User: How can a nanobody grip a site where a few hydrophobic side chains lie among charged groups, flexible loops and exposed backbone? The target is a DUF2187 domain-containing protein from Loigolactobacillus, possibly just one domain of it.

Target sequence: MAQSNHTAPEENEQSRRFTAGDQVQITKEQGIPDCIGTITKKYVNSALVKLEAGGKITPKIMEEINGRYVVSYRHLQKVQSEPENA

Starting nanobody: QVQLQESGGGLVQAGGSLRLSCAASGSISSDGWMTWYRQAPGKQREWVATMNGDGGPYYASSVEGRFTLSRDNAKNTVYLQMNSLKPEDTAVYYCNLFQNLVLYWGQGTQVTVSS

Here is the predicted structure of the unmutated complex.
């Protein structure tokens, strides 16, 4: 995938906290319950997050939102994962 | 800080039952999320069931009505009671704890359901 040479908008302090591929917790976002997901794309003030099923994100909710949600950086916090054993 | 150990897996005939345990070495906070996932060979990991302090338990549709998730706070342990087991339930079952912005994983326990 050639994605390379376009000039990205200037990042702000909030967007610099995150990188595509980060696991994040979403809190206080209108339209979805608190949940966990993975950032797939960054925008100036928000990120596209692929949601993980589980917790309050039931299969029904997952179907309603097509598995992805655009979330303001202000509603994201990075999650740390311990390595899986095995 | 927290270590998770699954147990209770094994070989069982279709229609049988197993109870899985996930014991935590540290405190599970009241708003911690305890989740079971499973993974069969060659397939992606699938969510099974989750509970947290204010909600749930919640179940995947494939197991709802057959599996029951419960928690013993005194033992820092979560249980997955699996009834009416089917061959398609065969998988390694993993326990996961999310609290304080950290995801902790166990090593997994094998469940094999023969026809």
């Amino acid at each position: 995938m050639a994605q390379s040479n376009h000039t990205a908008p200037e990042e702000n302090e909030q967007s610099r906290r995150f990188t595509a591929g980060d696991q994040v917790q979403i809190t206080k976002e209108q339209g979805i319950p608190d949940c966990i997901g993975t950032i797939t794309k960054k925008y100036v003030n928000s990120a596209l997050v692929k949601l993980e099923a589980g917790g309050k994100i039931t299969p029904k909710i997952m179907e309603e939102i097509n598995g992805r949600y655009v979330v303001s950086y202000r509603h994201l916090q990075k999650v740390q994962s311990e390595p899986e054993n095995a | 800080q927290v270590q998770l150990q699954e147990s209770g897996g094994g070989l069982v005939q279709a229609g049988g039952s197993l109870r899985l345990s996930c014991a935590a070495s540290g405190s599970i906070s009241s708003d911690g999320w305890m989740t079971w996932y499973r993974q069969a060979p060659g397939k992606q990991r699938e969510w099974v069931a989750t509970m947290n302090g204010d909600g749930g338990p919640y179940y995947a549709s494939s197991v709802e009505g057959r599996f029951t998730l419960s928690r013993d706070n005194a033992k820092n342990t979560v249980y997955l009671q699996m009834n009416s087991l089917k061959p398609e339930d065969t998988a390694v079952y993993y326990c996961n704890l999310f609290q304080n912005l950290v995801l902790y994983w166990g090593q997994g326990t094998q469940v094999t359901v023969s026809s």

Model: It has to cover the hydrophobic surface while giving any polar group it buries a partner. In the starting model, the binder's CDR1 meets target residues 34 to 36, CDR2 and the framework meet the loop around Gly55, and CDR3 runs along residues 77 to 82. Numbering is sequential along each chain and follows no antibody scheme. All structures and outcomes here are model predictions, untested by experiment.

User: Is F98Y with Y104L predicted to enhance binding?

Model: No, predicted binding falls. In CDR3, Phe98 originally rests against the target's Gln25, Ile36 and Val79, and Tyr104 against its Glu82. The mutant has no reliable docked structure. Adding a hydroxyl near hydrophobic groups or removing the ring at 104 could be responsible.

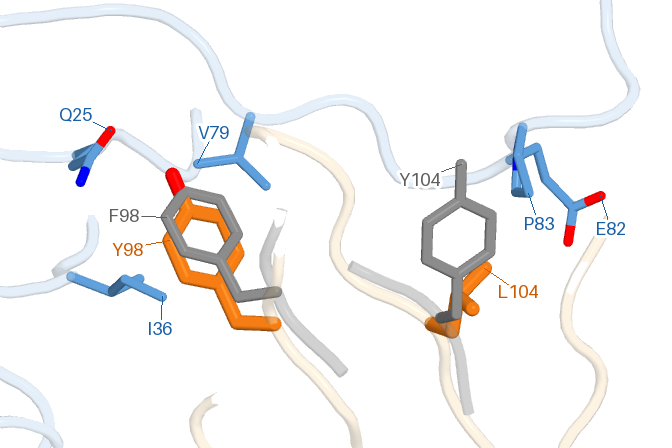
F98Y and Y104L near the target's Gln25, Ile36, Val79 and Glu82, with old side chains gray, new ones orange and target residues blue. In every panel, a dashed line is a polar contact in that particular model; the text counts only contacts that most of the models share.

User: Rate F98Y with V102N as positive, negative or null for predicted affinity.

Model: Negative, most likely. The binder's Val102, also in CDR3, only grazes the target's Gln80 and Glu82, yet again the complex cannot be placed with confidence. Suspicion falls on the shared Tyr98, though it is never tested alone.

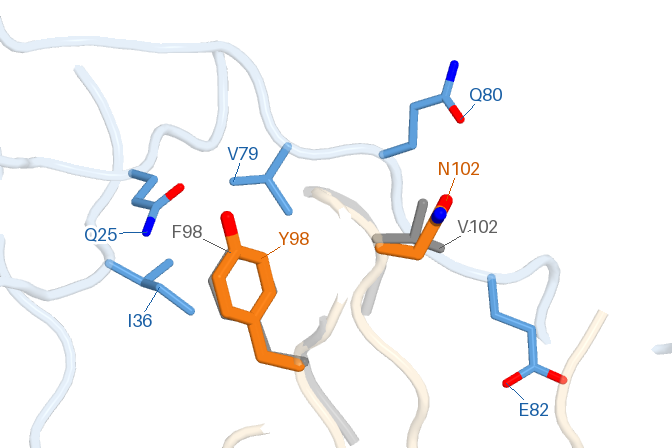
F98Y and V102N with the target's Gln25, Ile36, Val79, Gln80 and Glu82.

User: Is the mutant with T35M and N52D predicted to be the better binder?

Model: Yes, predicted better, and it becomes the running best. Neither Thr35 in CDR1 nor Asn52 in CDR2 has a steady target contact. Met35 now brushes the target's Gly54 and Gly55, and Asp52 its Lys56, while Gly55 trades contact with the binder's Tyr58 for Trp33. A negative charge near lysine plausibly helps, but these light contacts cannot assign the credit.

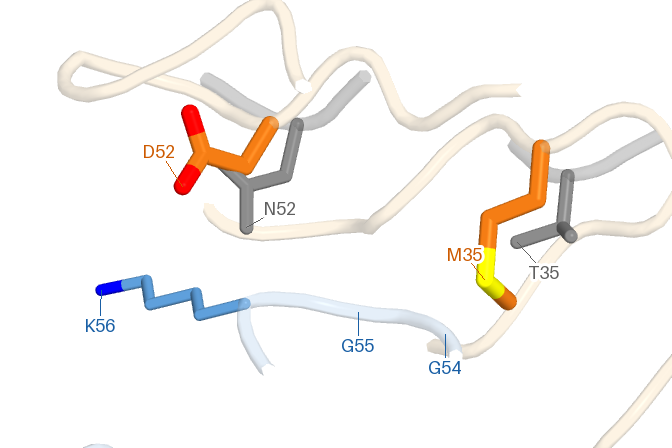
T35M and N52D beside the target's Gly54, Gly55 and Lys56.

User: How does L101N compare with the running best?

Model: It probably underperforms by a wide margin. Leu101 in CDR3 lies against the target's Gln25 and Gln77 and forms a main-chain hydrogen bond with Gln80. With asparagine, no dependable binding mode emerges. Asparagine has the same backbone groups, so leucine's nonpolar bulk seems to matter, even between polar neighbours.

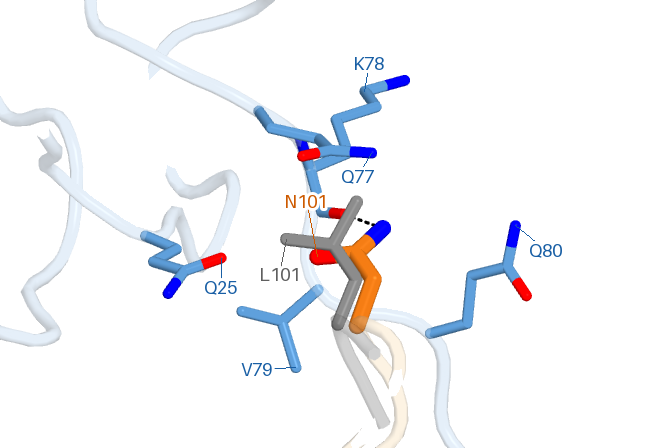
L101N with the target's Gln25, Gln77 and Gln80.

User: Does Y59M reduce predicted binding?

Model: No, predicted binding holds about level, and the running best stays. Tyrosine and methionine at this CDR2 position both just skim the target's Pro59, so the ring appears to add little.

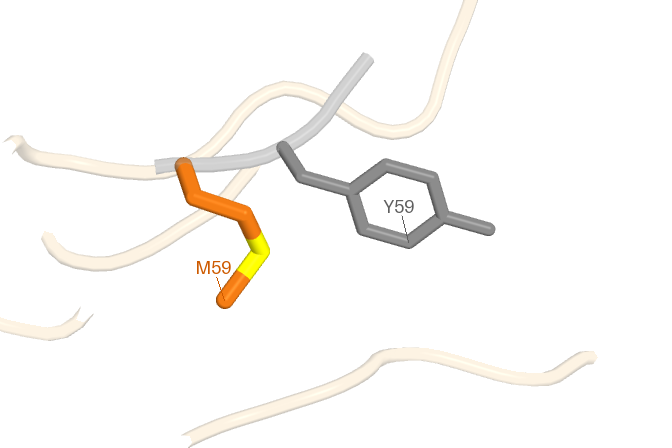
Y59M, with no target residue close enough to be drawn.

User: Is F98H with Y104L expected to enhance binding?

Model: No, expected binding drops sharply, and the docking is uncertain. Histidine offers a smaller, more polar ring to the target's Ile36 and Val79, which may suit them poorly. The binder also gives up the tyrosine that lies against the target's Glu82, so the cost may be shared.

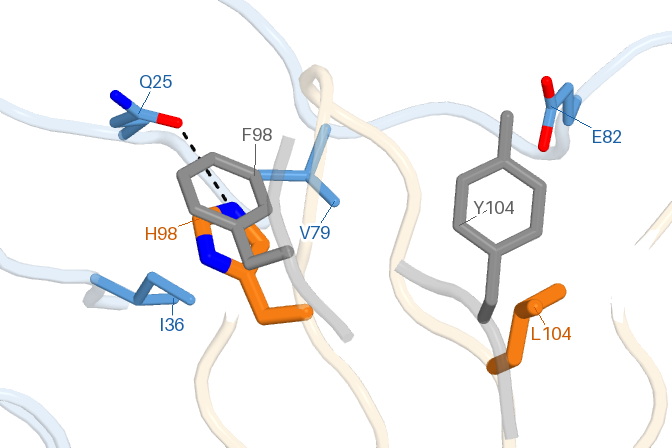
F98H and Y104L near the target's Gln25, Ile36, Val79 and Glu82.

User: How would you rate P57K with Y58G for predicted affinity?

Model: Strongly positive, most likely, and both are carried forward. In CDR2, Pro57 has no stable contact, while Tyr58 leans on the target's Lys56 and Thr58. Afterwards, Lys57 and Gly58 each hydrogen-bond to the target's Gly55, backbone to backbone. Replacing proline frees a backbone NH and glycine adds flexibility, which together may let the chains pair.

The surroundings shift too. The binder's Trp33 moves from the target's Gly55 to Gly54, Trp47 from Gly54 to Glu52, and Met35 reaches Ile36, while the binder's Thr50 loses its hydrogen bond to Gly55.

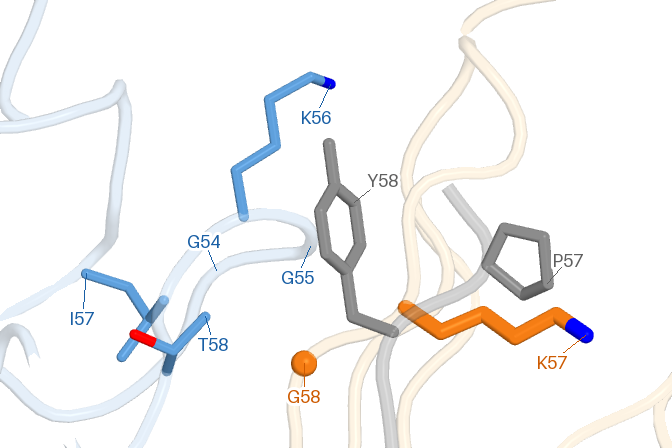
P57K and Y58G along the target's Gly54 to Thr58.

User: Is G56T predicted to give the better binder?

Model: Yes, predicted better, making it the new running best. The binder's Gly56 in CDR2 hardly reaches the target's Gly55, whereas threonine nestles against the target's Lys56 and hydrogen-bonds to it. A small side chain with both hydroxyl and methyl groups seems well suited to lysine's polar tip and nonpolar stem. Nearby, the binder's Trp33 regains the target's Gly55, though Met35 lets go of Ile36.

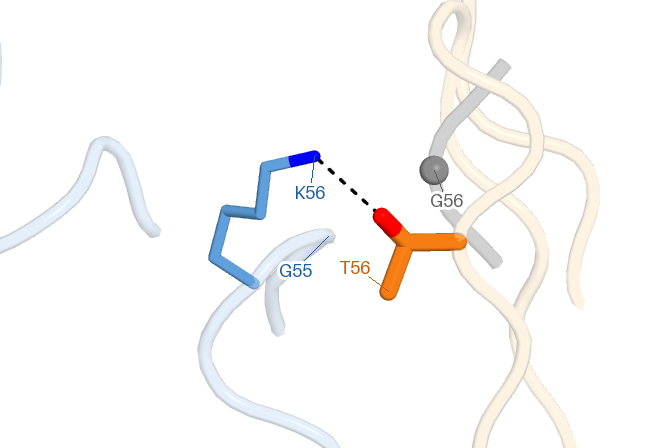
G56T beside the target's Gly55 and Lys56.

User: Evaluate W33Y with F98T against the running best.

Model: It probably falls far short. Trp33 in CDR1 spans the target's Asp34, Cys35, Ile36, Gly54 and Gly55, and the binder's Phe98 also covers Ile36. Shrinking both leaves no trustworthy complex, perhaps because too little of that hydrophobic patch stays buried.

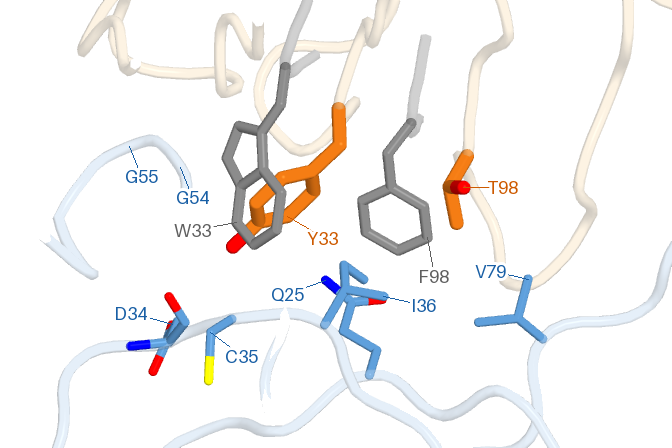
W33Y and F98T with the target's Gln25, Asp34 to Ile36, Gly54, Gly55 and Val79.

User: Does T50S with Y104H reduce predicted binding?

Model: Yes, it is predicted to reduce it greatly. Thr50 in CDR2 now hydrogen-bonds to the backbone of the target's Gly54 and touches Thr58 and Pro59. Serine only brushes Gly54 and Gly55, and His104 keeps little of tyrosine's contact with the target's Glu82. The binder's Trp47 also slips off the target's Thr58 and Pro59. New hydrogen bonds from the binder's Tyr37, Arg45 and Trp105 apparently cannot compensate, though which substitution costs more is unresolved.

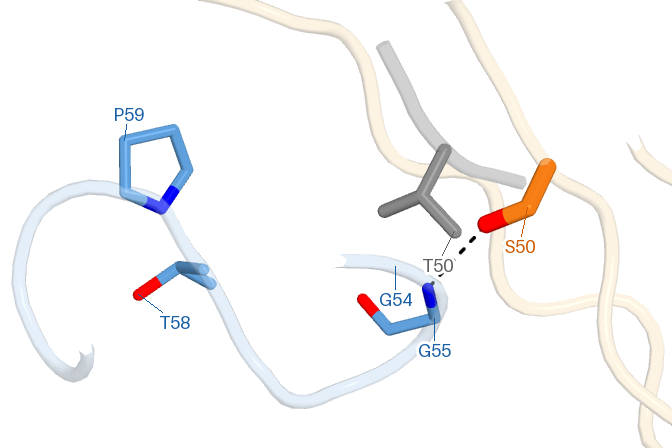
T50S near the target's Gly54, Gly55, Thr58 and Pro59.

User: Is G58Y with L101S predicted to enhance binding?

Model: No, predicted binding is much weaker, with no settled pose. The binder's Gly58, by now only skimming the target's Thr58 and Pro59, regains a ring that may crowd the rearranged loop. Ser101 removes the bulk against the target's Gln25 and Gln77, which could be enough given the L101N result.

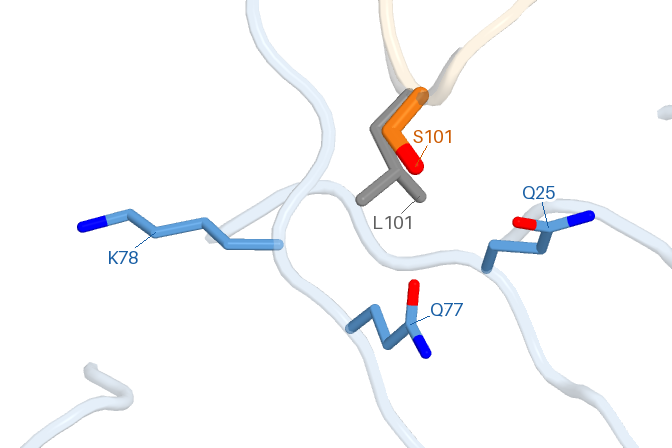
L101S laid onto the earlier design's pose, with the target's Gln25, Gln77 and Lys78.

User: Rate L103N for predicted affinity.

Model: Strongly negative, most likely. Leu103 in CDR3 sits against the target's Val79, and its backbone pairs with Gln80 and Glu82. Asparagine loses all this and hydrogen-bonds to the target's Gln23 instead. The leucine may hold the backbone in register, a job that a new polar contact does not replace.

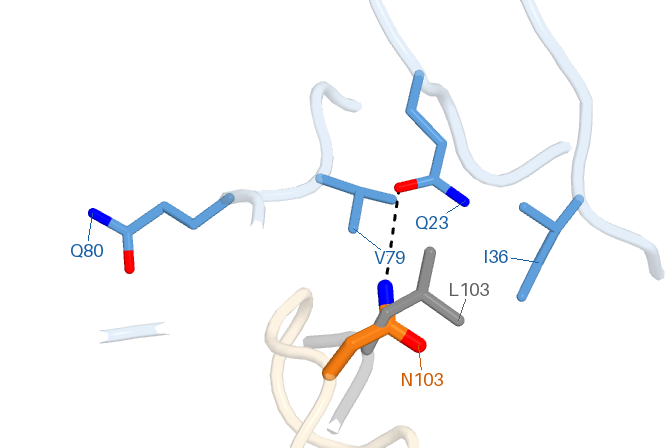
L103N with the target's Gln23, Ile36, Val79 and Gln80.

User: Is the F98R mutant predicted to be the better binder?

Model: No, predicted far worse, and its position on the target is uncertain. This substitution isolates binder position 98, exchanging a flat nonpolar ring for a flexible, charged chain. The target's Ile36 and Val79 offer that charge no partner, a likely reason for the loss.

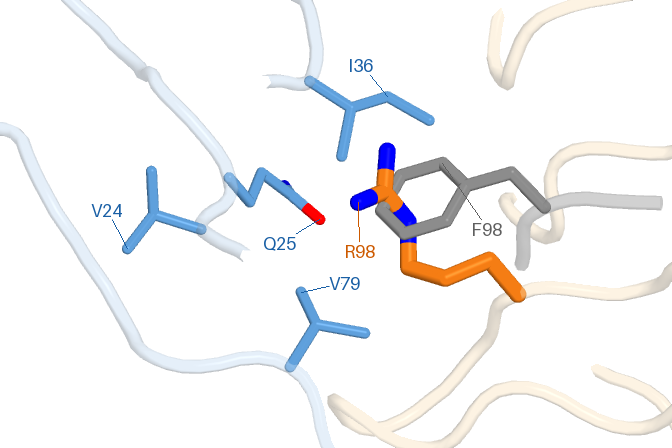
F98R with the target's Val24, Gln25, Ile36 and Val79.

User: Evaluate L101S with V102T against the running best.

Model: It probably does much worse, and no convincing pose appears. The binder's Val102 now rests on the target's Glu82, and threonine keeps its shape while adding polarity. Losing Leu101's cover of the target's Gln25 and Gln77 is the likelier cause, since every mutant replacing it fares badly, but Thr102 may contribute.

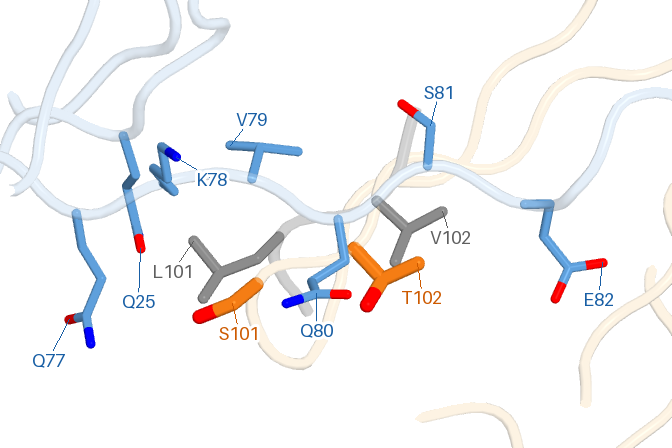
L101S and V102T along the target's Gln25 and Gln77 to Glu82.

User: Does D52L with D54E reduce predicted binding?

Model: Yes, the predicted reduction is large. Both CDR2 aspartates form salt bridges with the target's Lys56. Leu52 still touches Gly55 and Lys56 but has no charge, and the longer Glu54 finds no lasting contact. The binder's Trp47 also loses the target's Glu52, Thr58 and Pro59. Both charge and reach may matter, although the pair cannot be separated.

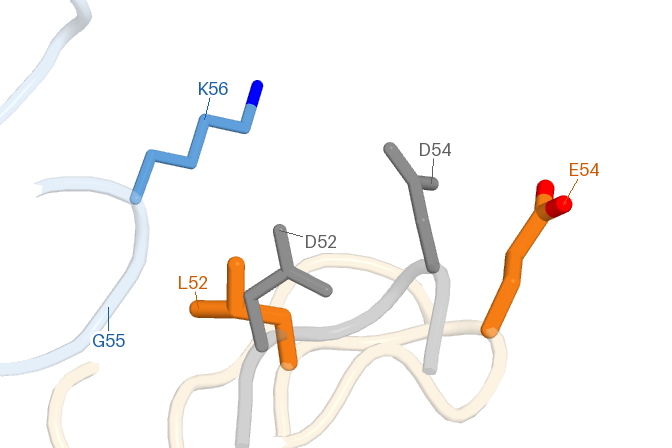
D52L and D54E beside the target's Gly55 and Lys56.

User: Is W33Y with D52T expected to enhance binding?

Model: No, expected binding is far weaker, and the model cannot settle on a complex. Tyrosine offers less surface than the binder's Trp33 spreads from the target's Ile36 to Gly55, and Thr52 cannot form a salt bridge with the target's Lys56. Either could explain it.

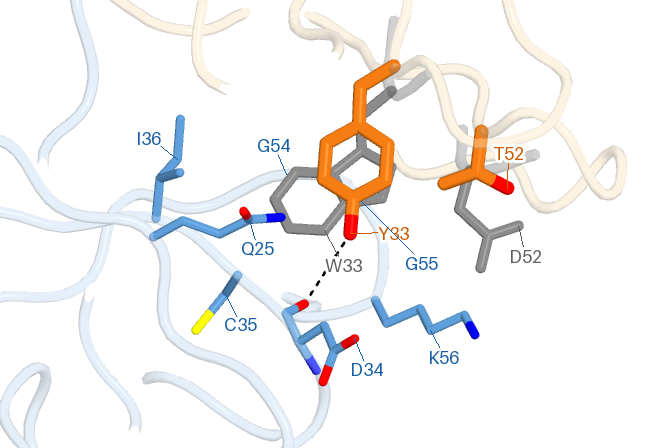
W33Y and D52T with the target's Asp34 to Ile36 and Gly54 to Lys56.

User: Which design comes out best overall?

Model: The one carrying T35M, N52D, G56T, P57K and Y58G. It is predicted to bind far better than the start, with a confidently modelled interface.

Final sequence: QVQLQESGGGLVQAGGSLRLSCAASGSISSDGWMMWYRQAPGKQREWVATMDGDGTKGYASSVEGRFTLSRDNAKNTVYLQMNSLKPEDTAVYYCNLFQNLVLYWGQGTQVTVSS

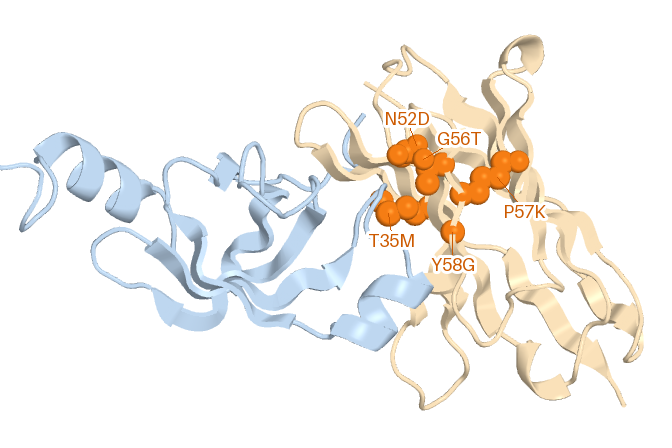
The whole final complex, with the target pale blue, the binder pale orange and side chains that differ from the start as orange spheres.

User: What does this target want from a binder?

Model: The predictions favor large aromatics around the target's Ile36, supplied by Trp33 and Phe98, and leucines at binder positions 101 and 103, where CDR3 pairs its backbone with the target's Gln80 and Glu82. Around the target's Lys56, they favor short acidic side chains at binder positions 52 and 54 and threonine at 56, followed by Lys57 and Gly58 in place of proline and tyrosine.

The binder's Trp47 and Thr50 support the target's loop around Gly54, Tyr104 covers its Glu82, and the framework's Ser61 and Glu64 add polar links to its Glu63 and Lys60. Binder position 59 tolerates methionine.

The predictions argue most directly against arginine at 98 and asparagine at 101 or 103. From paired substitutions, they also caution against other polar residues at 98 and 101, shrinking Trp33, Thr50 or Tyr104, and removing the charge facing the target's Lys56.